Scientist: The surface this binder covers is mostly helical, running along the target's C-terminal stretch and onto neighboring loops. The target is a bacterial antitoxin SocA-like Panacea domain-containing protein, and the binder is a 94-residue minibinder.

Target sequence: MILDHSREKLFNAIIYFATNTHKCGKVKLFKLLYFFDFMHFSETGRSVTGLTYYAWKMGPVPADLSPELIPQGSTELSKHLSIEKIPTGYDKEMVKFVPKHEFNEGVFSKRELCILKSLAEEYQNSAAQEMIEATHLENQPWHRIWEVEGRKQQEIPYLLALKSQEAEEMEKTINENKNAWAEFFDQ

Starting binder sequence: MKKAEKLIDIILKMAERSIKNPRFVDYNADEVLEIVGKFLKKKKKGKDDRKIKKLLQRGDEFKKEYRKSPDDKKILKLFLKFVKVVIDFLLKLA

Predicted starting complex, target first:
């Protein structure tokens, strides 16, 4: 049976971004993961990490991941990363993600690796504010939810990564599959 | 009518959608792998274990080939070959 590697992919994506981009704190990481998942969805109809993103003022936030990114961490996350607080001297502590093992590219497909590496390269030197501004662009799903629809702190649906006609077809496909699943396994 | 016939209809519809729009082949392939896997769990105890192992091996082979290429048309060709293997298996169960 085909194994689900979503959590391994998530932790290795964090390791990759932490290793290959500068000043990769919480804000930058969330935006990089958002781009990773939504770009992959726009190409294939599937996310990489399975995270759900919510529209916050500072950009997309994966609410289920956010509480794990503290110094104690979750037991599972602690096998892959340690999290350090770094004083900035001005106002806020920044967190630093310190890998406990080398990046394992073997968990990713070629498409996933291509997107992952392209994002790290493009945003290697981007500051947190620059990452926020990138997610706020008018063509971004975040912008649709936060600015256009005014649905603050609500889920950013992956289907918004698709053009309107493609999104309608995919939504129809998802609903037909869901109905077929229910009919097949409940009857 | 049997659940195998219903499953064949579902799989053929996913194959048709993948032919019409190959960029959705990734989504449809995952759906086929998952529903086939769940079906095989219901067939669990001791029945056609050898045939089930072969089908799972073909699914793993398909996923490995998928990882070698981001070319949607090549992936579609591999997916349709896998769909044929699955349908042939399900027809033998019916």
């Amino acid at each position: 049976m085909i194994l689900d590697h979503s959590r391994e992919k998530l932790f290795n994506a964090i390791i990759y971004f932490a290793t290959n981009t500068h000043k990769c704190g919480k804000v930058k990481l969330f935006k990089l993961l958002y781009f990773f998942d939504f770009m992959h969805f726009s190409e294939t109809g599937r996310s990489v990490t399975g995270l759900t993103y919510y529209a916050w003022k500072m950009g997309p936030v994966p609410a289920d991941l956010s509480p794990e990114l503290i110094p104690q961490g979750s037991t599972e996350l602690s096998k892959h990363l340690s999290i350090e607080k770094i004083p900035t001297g001005y106002d806020k502590e920044m967190v630093k993600f310190v890998p406990k093992h080398e990046f394992n590219e073997g968990v990713f497909s070629k498409r996933e690796l291509c997107i992952l590496k392209s994002l790290a390269e493009e945003y290697q030197n981007s500051a947190a504010q620059e990452m926020i501004e990138a997610t706020h662009l008018e063509n971004q799903p975040w912008h649709r939810i936060w600015e256009v629809e005014g649905r603050k702190q609500q889920e950013i649906p992956y289907l918004l990564a698709l053009k309107s006609q493609e999104a309608e077809e995919m939504e129809k496909t998802i609903n037909e599959n869901k109905n077929a699943w229910a009919e097949f396994f409940d009857q | 009518m049997k659940k195998a016939e219903k499953l064949i209809d579902i799989i053929l519809k996913m194959a048709e959608r993948s032919i019409k729009n190959p960029r959705f082949v990734d989504y449809n392939a995952d759906e086929v792998l998952e529903i086939v896997g769940k079906f095989l769990k219901k067939k669990k105890k001791g029945k056609d274990d050898r045939k089930i192992k072969k089908l799972l091996q073909r699914g793993d082979e398909f996923k490995k080939e998928y990882r070698k290429s981001p070319d949607d048309k090549k992936i579609l060709k591999l997916f349709l070959k896998f769909v044929k293997v699955v349908i042939d298996f399900l027809l033998k169960l019916a």

How do they fit together?

Colleague: All structures and binding outcomes here come from computation, not experiment. The binder's first two helices lie along the target from E166 to Q187, while its third helix and the following loop reach target residues G106 to R111. Each mutant is made from, and compared with, the incumbent, our best design so far.

Scientist: What happens with E34Y and K63R in the binder?

Colleague: The pair is computed to be unfavorable. E34, in helix 2, rests against target W181, and K63, in helix 3, only grazes target I2 and L3. The mutant cannot be placed reliably, so its contacts offer no explanation, and the starting design stays.

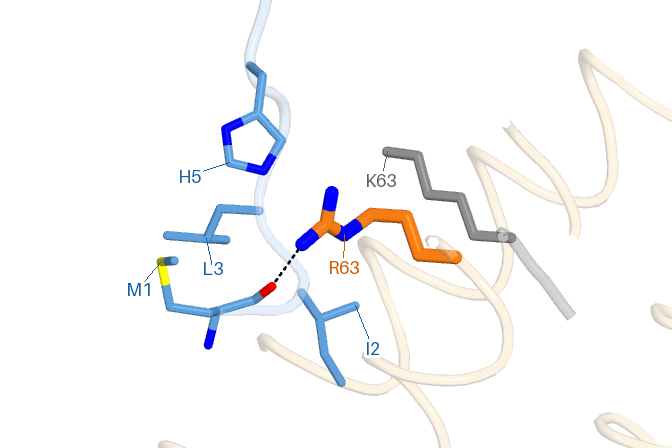
K63R near target M1, I2, L3 and H5, with the old side chain gray, the new one orange and target residues blue. Only one of the repeated predictions is pictured each time, with dashes for its possible hydrogen bonds; some don't hold up in repeat predictions, and the text doesn't count them.

Scientist: And R17L with R23K?

Colleague: The modelled interaction is essentially unchanged, so neither is kept. In helix 1, leucine retains R17's contact with target T173 but loses its salt bridge to E176 and hydrogen bond to N177. In the following loop, K23 preserves arginine's bonds to target E166 and the S42 backbone, and adds close contact with E43 and E166. A loss and a gain may be cancelling.

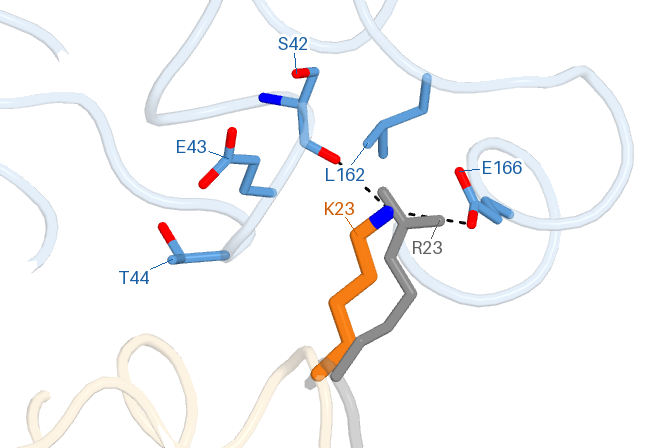
R23K beside target S42, E43, T44, L162 and E166.

Scientist: What about N21E?

Colleague: It is predicted to destabilize the complex and is dropped. Binder N21 is a loop residue that brushes target E169. Repulsion between two glutamates is a plausible cause, though the mutant's placement is too uncertain to show it.

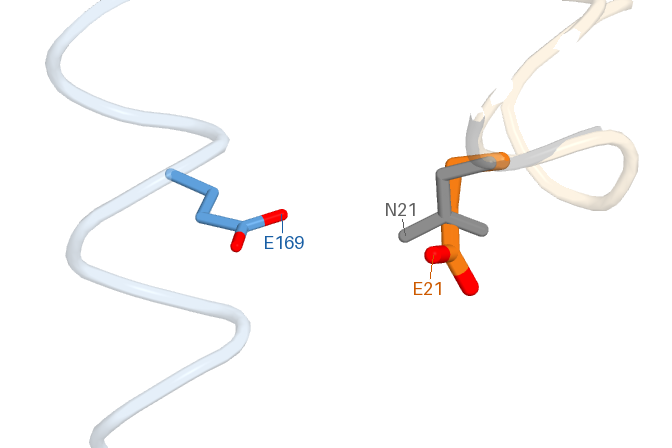
N21E next to target E169.

Scientist: How do K13Y and K63L fare?

Colleague: The modelled interaction gets weaker, and the incumbent stands. K13, in helix 1, forms a salt bridge with target E176 that tyrosine cannot make, whereas K63 hardly reaches the target. That makes K13Y the likelier cause, but the replacements come together and yield no dependable structure.

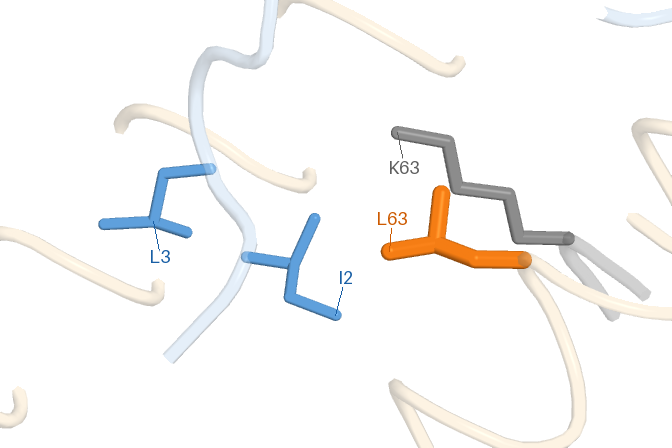
K63L near target I2 and L3.

Scientist: What does L7Q do?

Colleague: This replacement is computed to be unfavorable and is discarded. L7, in helix 1, lies against the ring of target F184. No trustworthy arrangement emerges for the mutant, but a polar amide is probably a poorer partner for that ring than leucine.

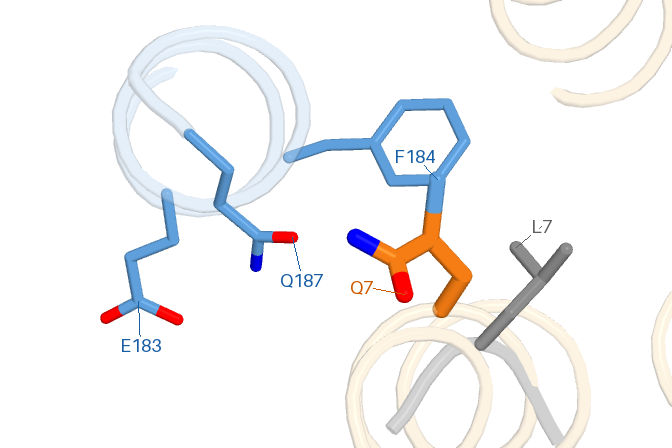
L7Q among target E183, F184 and Q187.

Scientist: Suppose we combine K42R and P70T.

Colleague: Together they are predicted to stabilize the complex, and this mutant becomes the incumbent. In helix 2, R42 leans on target F185 as lysine does. In the loop after helix 3, T70 keeps proline's backbone hydrogen bond to target R111 and also nestles against K110 and R111. That closer fit may help, although neither replacement is tested alone.

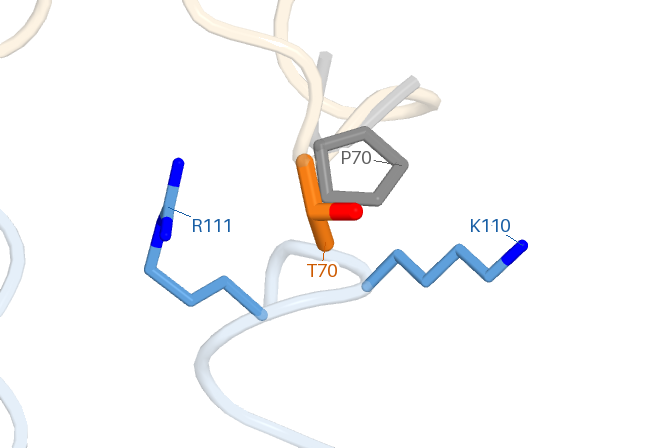
P70T beside target K110 and R111.

Scientist: And R23K by itself?

Colleague: The modelled interaction gets stronger, so K23 is carried forward. It again keeps the bonds to target E166 and the S42 backbone while settling against E43 and E166. Lysine apparently fits this acidic spot more snugly with the same charge. R17L may have masked that benefit earlier, though the background has also changed.

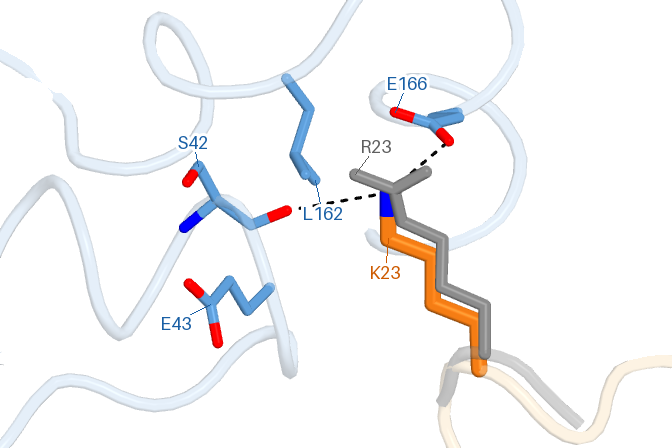
R23K with target S42, E43, L162 and E166.

Scientist: What comes of L7F with L56F?

Colleague: They are predicted to destabilize the complex, and both leucines stay. F7 touches target W181 as well as F184, while F56, in helix 3, still meets target M1. However, binder K6, E34 and I35 lose contact with target F184, W181 and F185, respectively. The added bulk may push neighbors away from those rings.

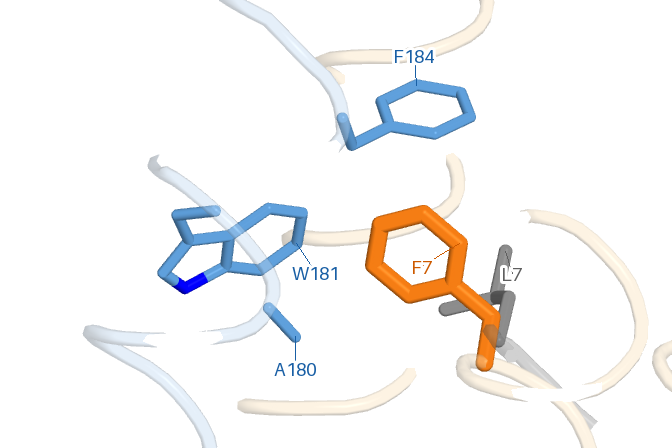
L7F near target A180, W181 and F184, with the old binder overlaid on the new pose.

Scientist: How about K23H and R42Y?

Colleague: That combination is computed to be strongly unfavorable and is rejected. H23 still bonds to the target's S42 backbone but loses the E166 salt bridge, as expected of a shorter, mostly neutral side chain. Y42 leaves target F185 and finds no lasting partner. Binder D26 also switches its salt bridge from target R46 to R111. Either replacement could be responsible.

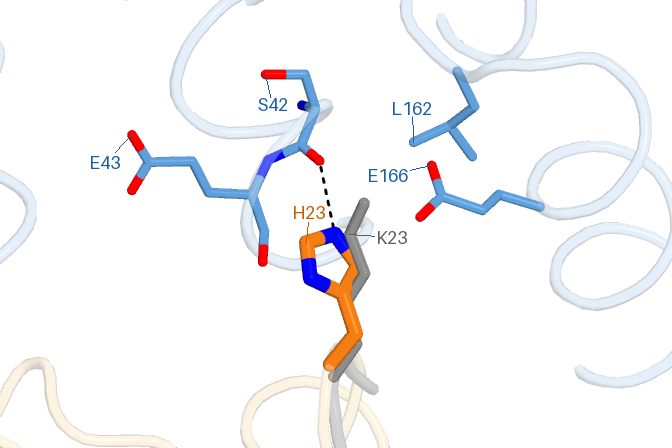
K23H beside target S42, E43, L162 and E166.

Scientist: What does K63R do alone?

Colleague: It is computed to be about neutral, so lysine remains. In this incumbent, K63 hydrogen bonds to the backbone of target L3, whereas arginine merely skims I2 and L3. That bond seems dispensable. This also points to E34Y as the trouble in the earlier pairing, albeit on a different background.

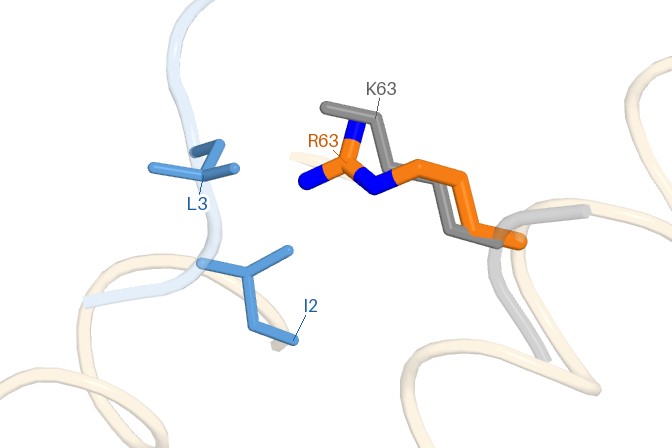
K63R near target I2 and L3.

Scientist: And N21L together with R67E?

Colleague: The modelled interaction hardly changes, and the incumbent holds. L21 trades asparagine's hydrogen bond to target E169 for simple contact. At the end of helix 3, E67 loses arginine's hydrogen bonds to the backbone of target G106, V107 and F108, but still touches S109 and bonds backbone to backbone with K110. Perhaps that backbone pairing matters more than the side chain.

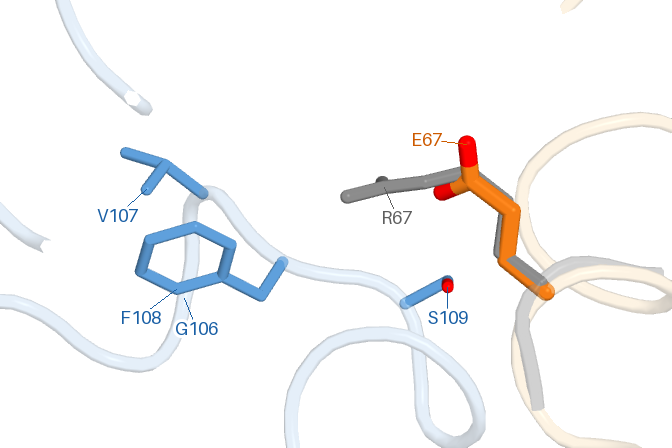
R67E alongside target G106, V107, F108 and S109.

Scientist: What about E34L and K41Y?

Colleague: They are predicted to leave stability about where it is, and neither is adopted. E34 now touches target I2 and W181, and leucine keeps only W181. Position 41, also in helix 2, has no consistent target partner with either side chain. A more hydrophobic residue beside the tryptophan brings no evident advantage.

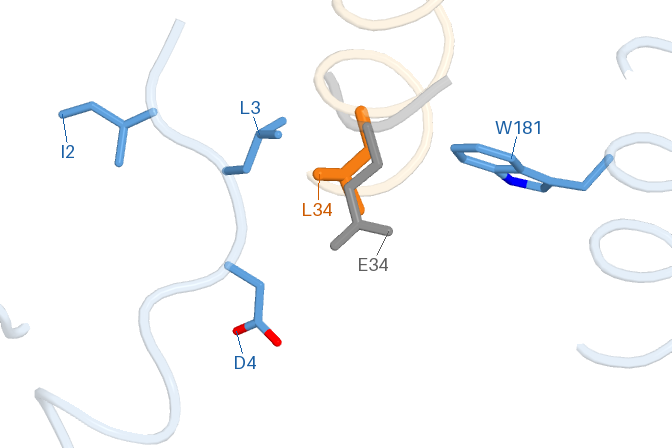
E34L near target I2, L3, D4 and W181.

Scientist: And E34K?

Colleague: This one is computed to be favorable and joins the incumbent. Like leucine, lysine stays against target W181 and gives up I2, so the contacts do not explain the gain. Its positive charge may suit this broadly acidic stretch of the target, but no new salt bridge appears.

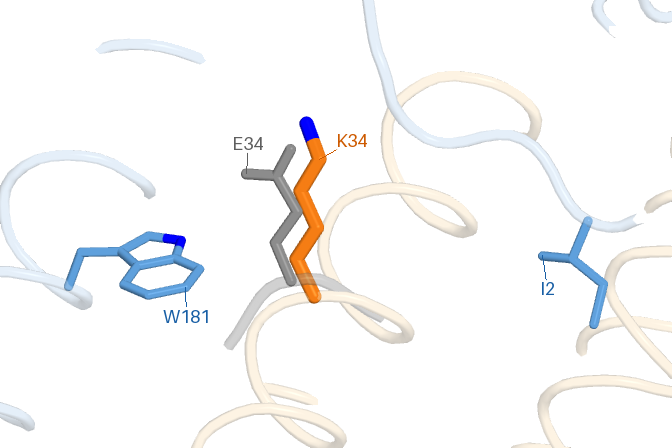
E34K with target I2 and W181.

Scientist: What is the effect of K3N?

Colleague: Predicted stability barely moves, so K3 stays. Near the start of helix 1, both side chains rest against target F184, suggesting that this contact needs neither lysine's length nor its charge.

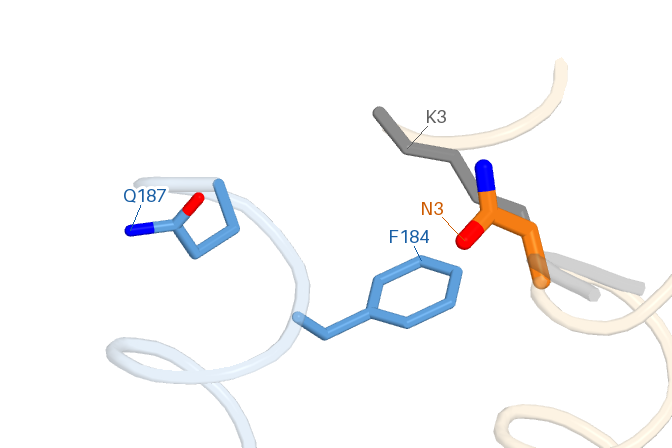
K3N near target F184 and Q187.

Scientist: How do Y27Q and I35D turn out?

Colleague: The modelled interaction gets much weaker, and both are discarded. In helix 2, Y27 fits among target G45, R46, M170, T173 and I174 and hydrogen bonds to N177, while I35 lies against target W181 and F185. The mutant has no credible placement. Removing a well-enclosed ring and putting a charge against aromatic residues could each be costly.

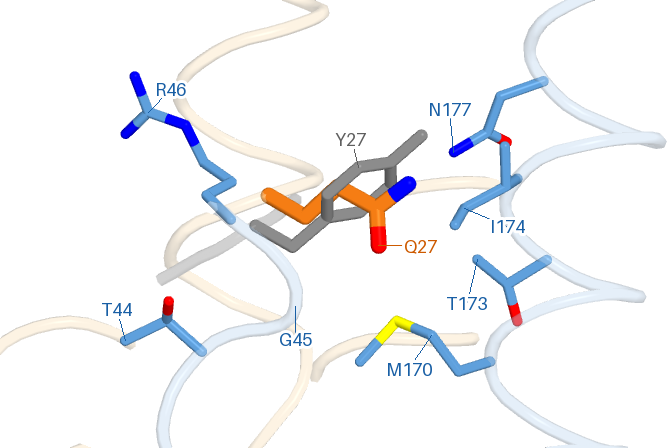
Y27Q amid target T44, G45, R46, M170, T173, I174 and N177.

Scientist: What do G37E and D72K give?

Colleague: The pair is predicted to stabilize the complex and is carried forward. In helix 2, E37 reaches target M1 and hydrogen bonds to the I2 backbone, where glycine has no steady partner. In helix 4, K72 gives up aspartate's salt bridge to target R111 and bonds to the E43 backbone, despite the like charge nearby. Binder D26 shifts from target R46 to R111, and binder E31 pairs with R46. The benefit may lie in this rearrangement, in the new bonds, or in glutamate's greater helix preference.

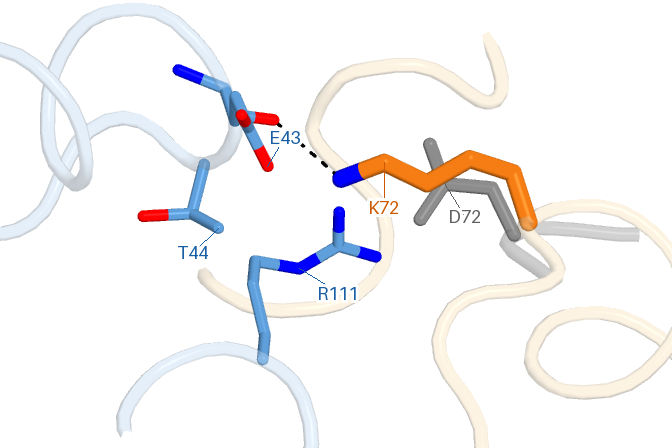
D72K beside target E43, T44 and R111.

Scientist: And D26E with I35F?

Colleague: The modelled interaction gets stronger, making this the new incumbent. Early in helix 2, E26 keeps the salt bridge to target R111 but leaves T44. F35 retains target W181 and F185 and extends to A180. Meanwhile, binder E31 moves its hydrogen bond from target W181 to N177, and binder K34 loses target I2 and W181. The ring plausibly covers the hydrophobic patch better, though it cannot be credited separately.

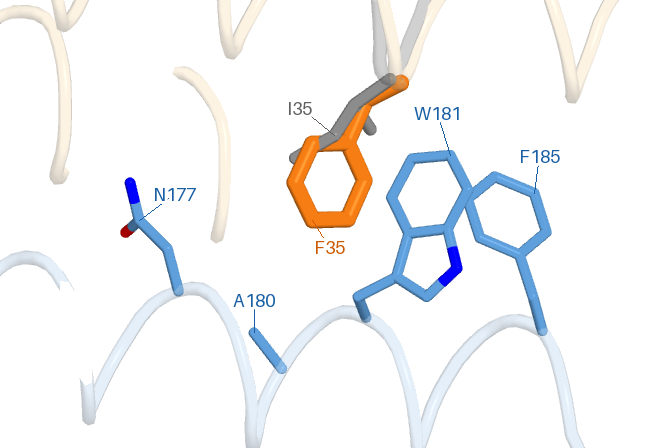
I35F among target N177, A180, W181 and F185.

Scientist: What about K3L and K68A?

Colleague: Their computed effect is negligible, so the incumbent remains. Binder L3 meets target F184 as lysine and asparagine do, and position 68, in helix 3, only brushes target K110 either way. Both appear to be tolerant edge positions.

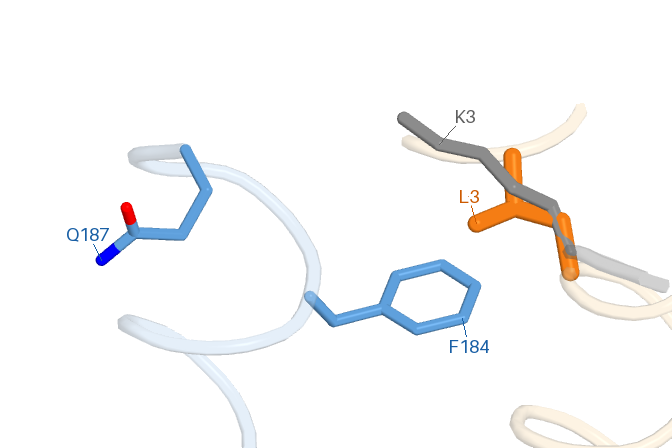
K3L near target F184 and Q187.

Scientist: Which design comes out best overall?

Colleague: The one carrying R23K, D26E, E34K, I35F, G37E, K42R, P70T and D72K. Its modelled interaction is far stronger than the starting design's, and its interface is predicted with confidence.

Final binder sequence: MKKAEKLIDIILKMAERSIKNPKFVEYNADEVLKFVEKFLKRKKKGKDDRKIKKLLQRGDEFKKEYRKSTDKKKILKLFLKFVKVVIDFLLKLA

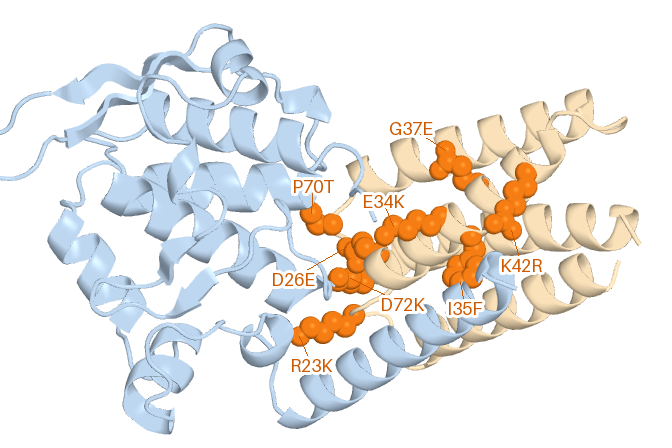
The whole final complex, with the target pale blue, the binder pale orange and side chains that differ from the start as orange spheres.

Scientist: So what does this target want from a binder?

Colleague: The predictions favor hydrophobic cover for target A180, W181, F184 and F185, supplied by binder L7, I10, F35 and F39, with K38 and R42 lying alongside. Leucine does best among the residues tried at 7. The aromatic binder residues F24 and Y27 cover a second patch around target M170.

Around these patches, the predictions favor complementary charges: binder K23 for target E166, K13 and R17 for E176, E26 for R111, and D30 for R46. Binder positions 67 and 70 hold target K110 and R111 through backbone hydrogen bonds, with T70 adding close contact. Lysine is preferred at binder position 34 for unclear reasons, while 3 and 68 look flexible.

They disfavor glutamine at binder position 7 and an acid at 21, facing target E169. On the evidence of paired replacements only, they also argue against polar substitutes at 27 and 35, extra bulk at 7 and 56, tyrosine at 34, and losing the positive charges at 13, 23 and 42.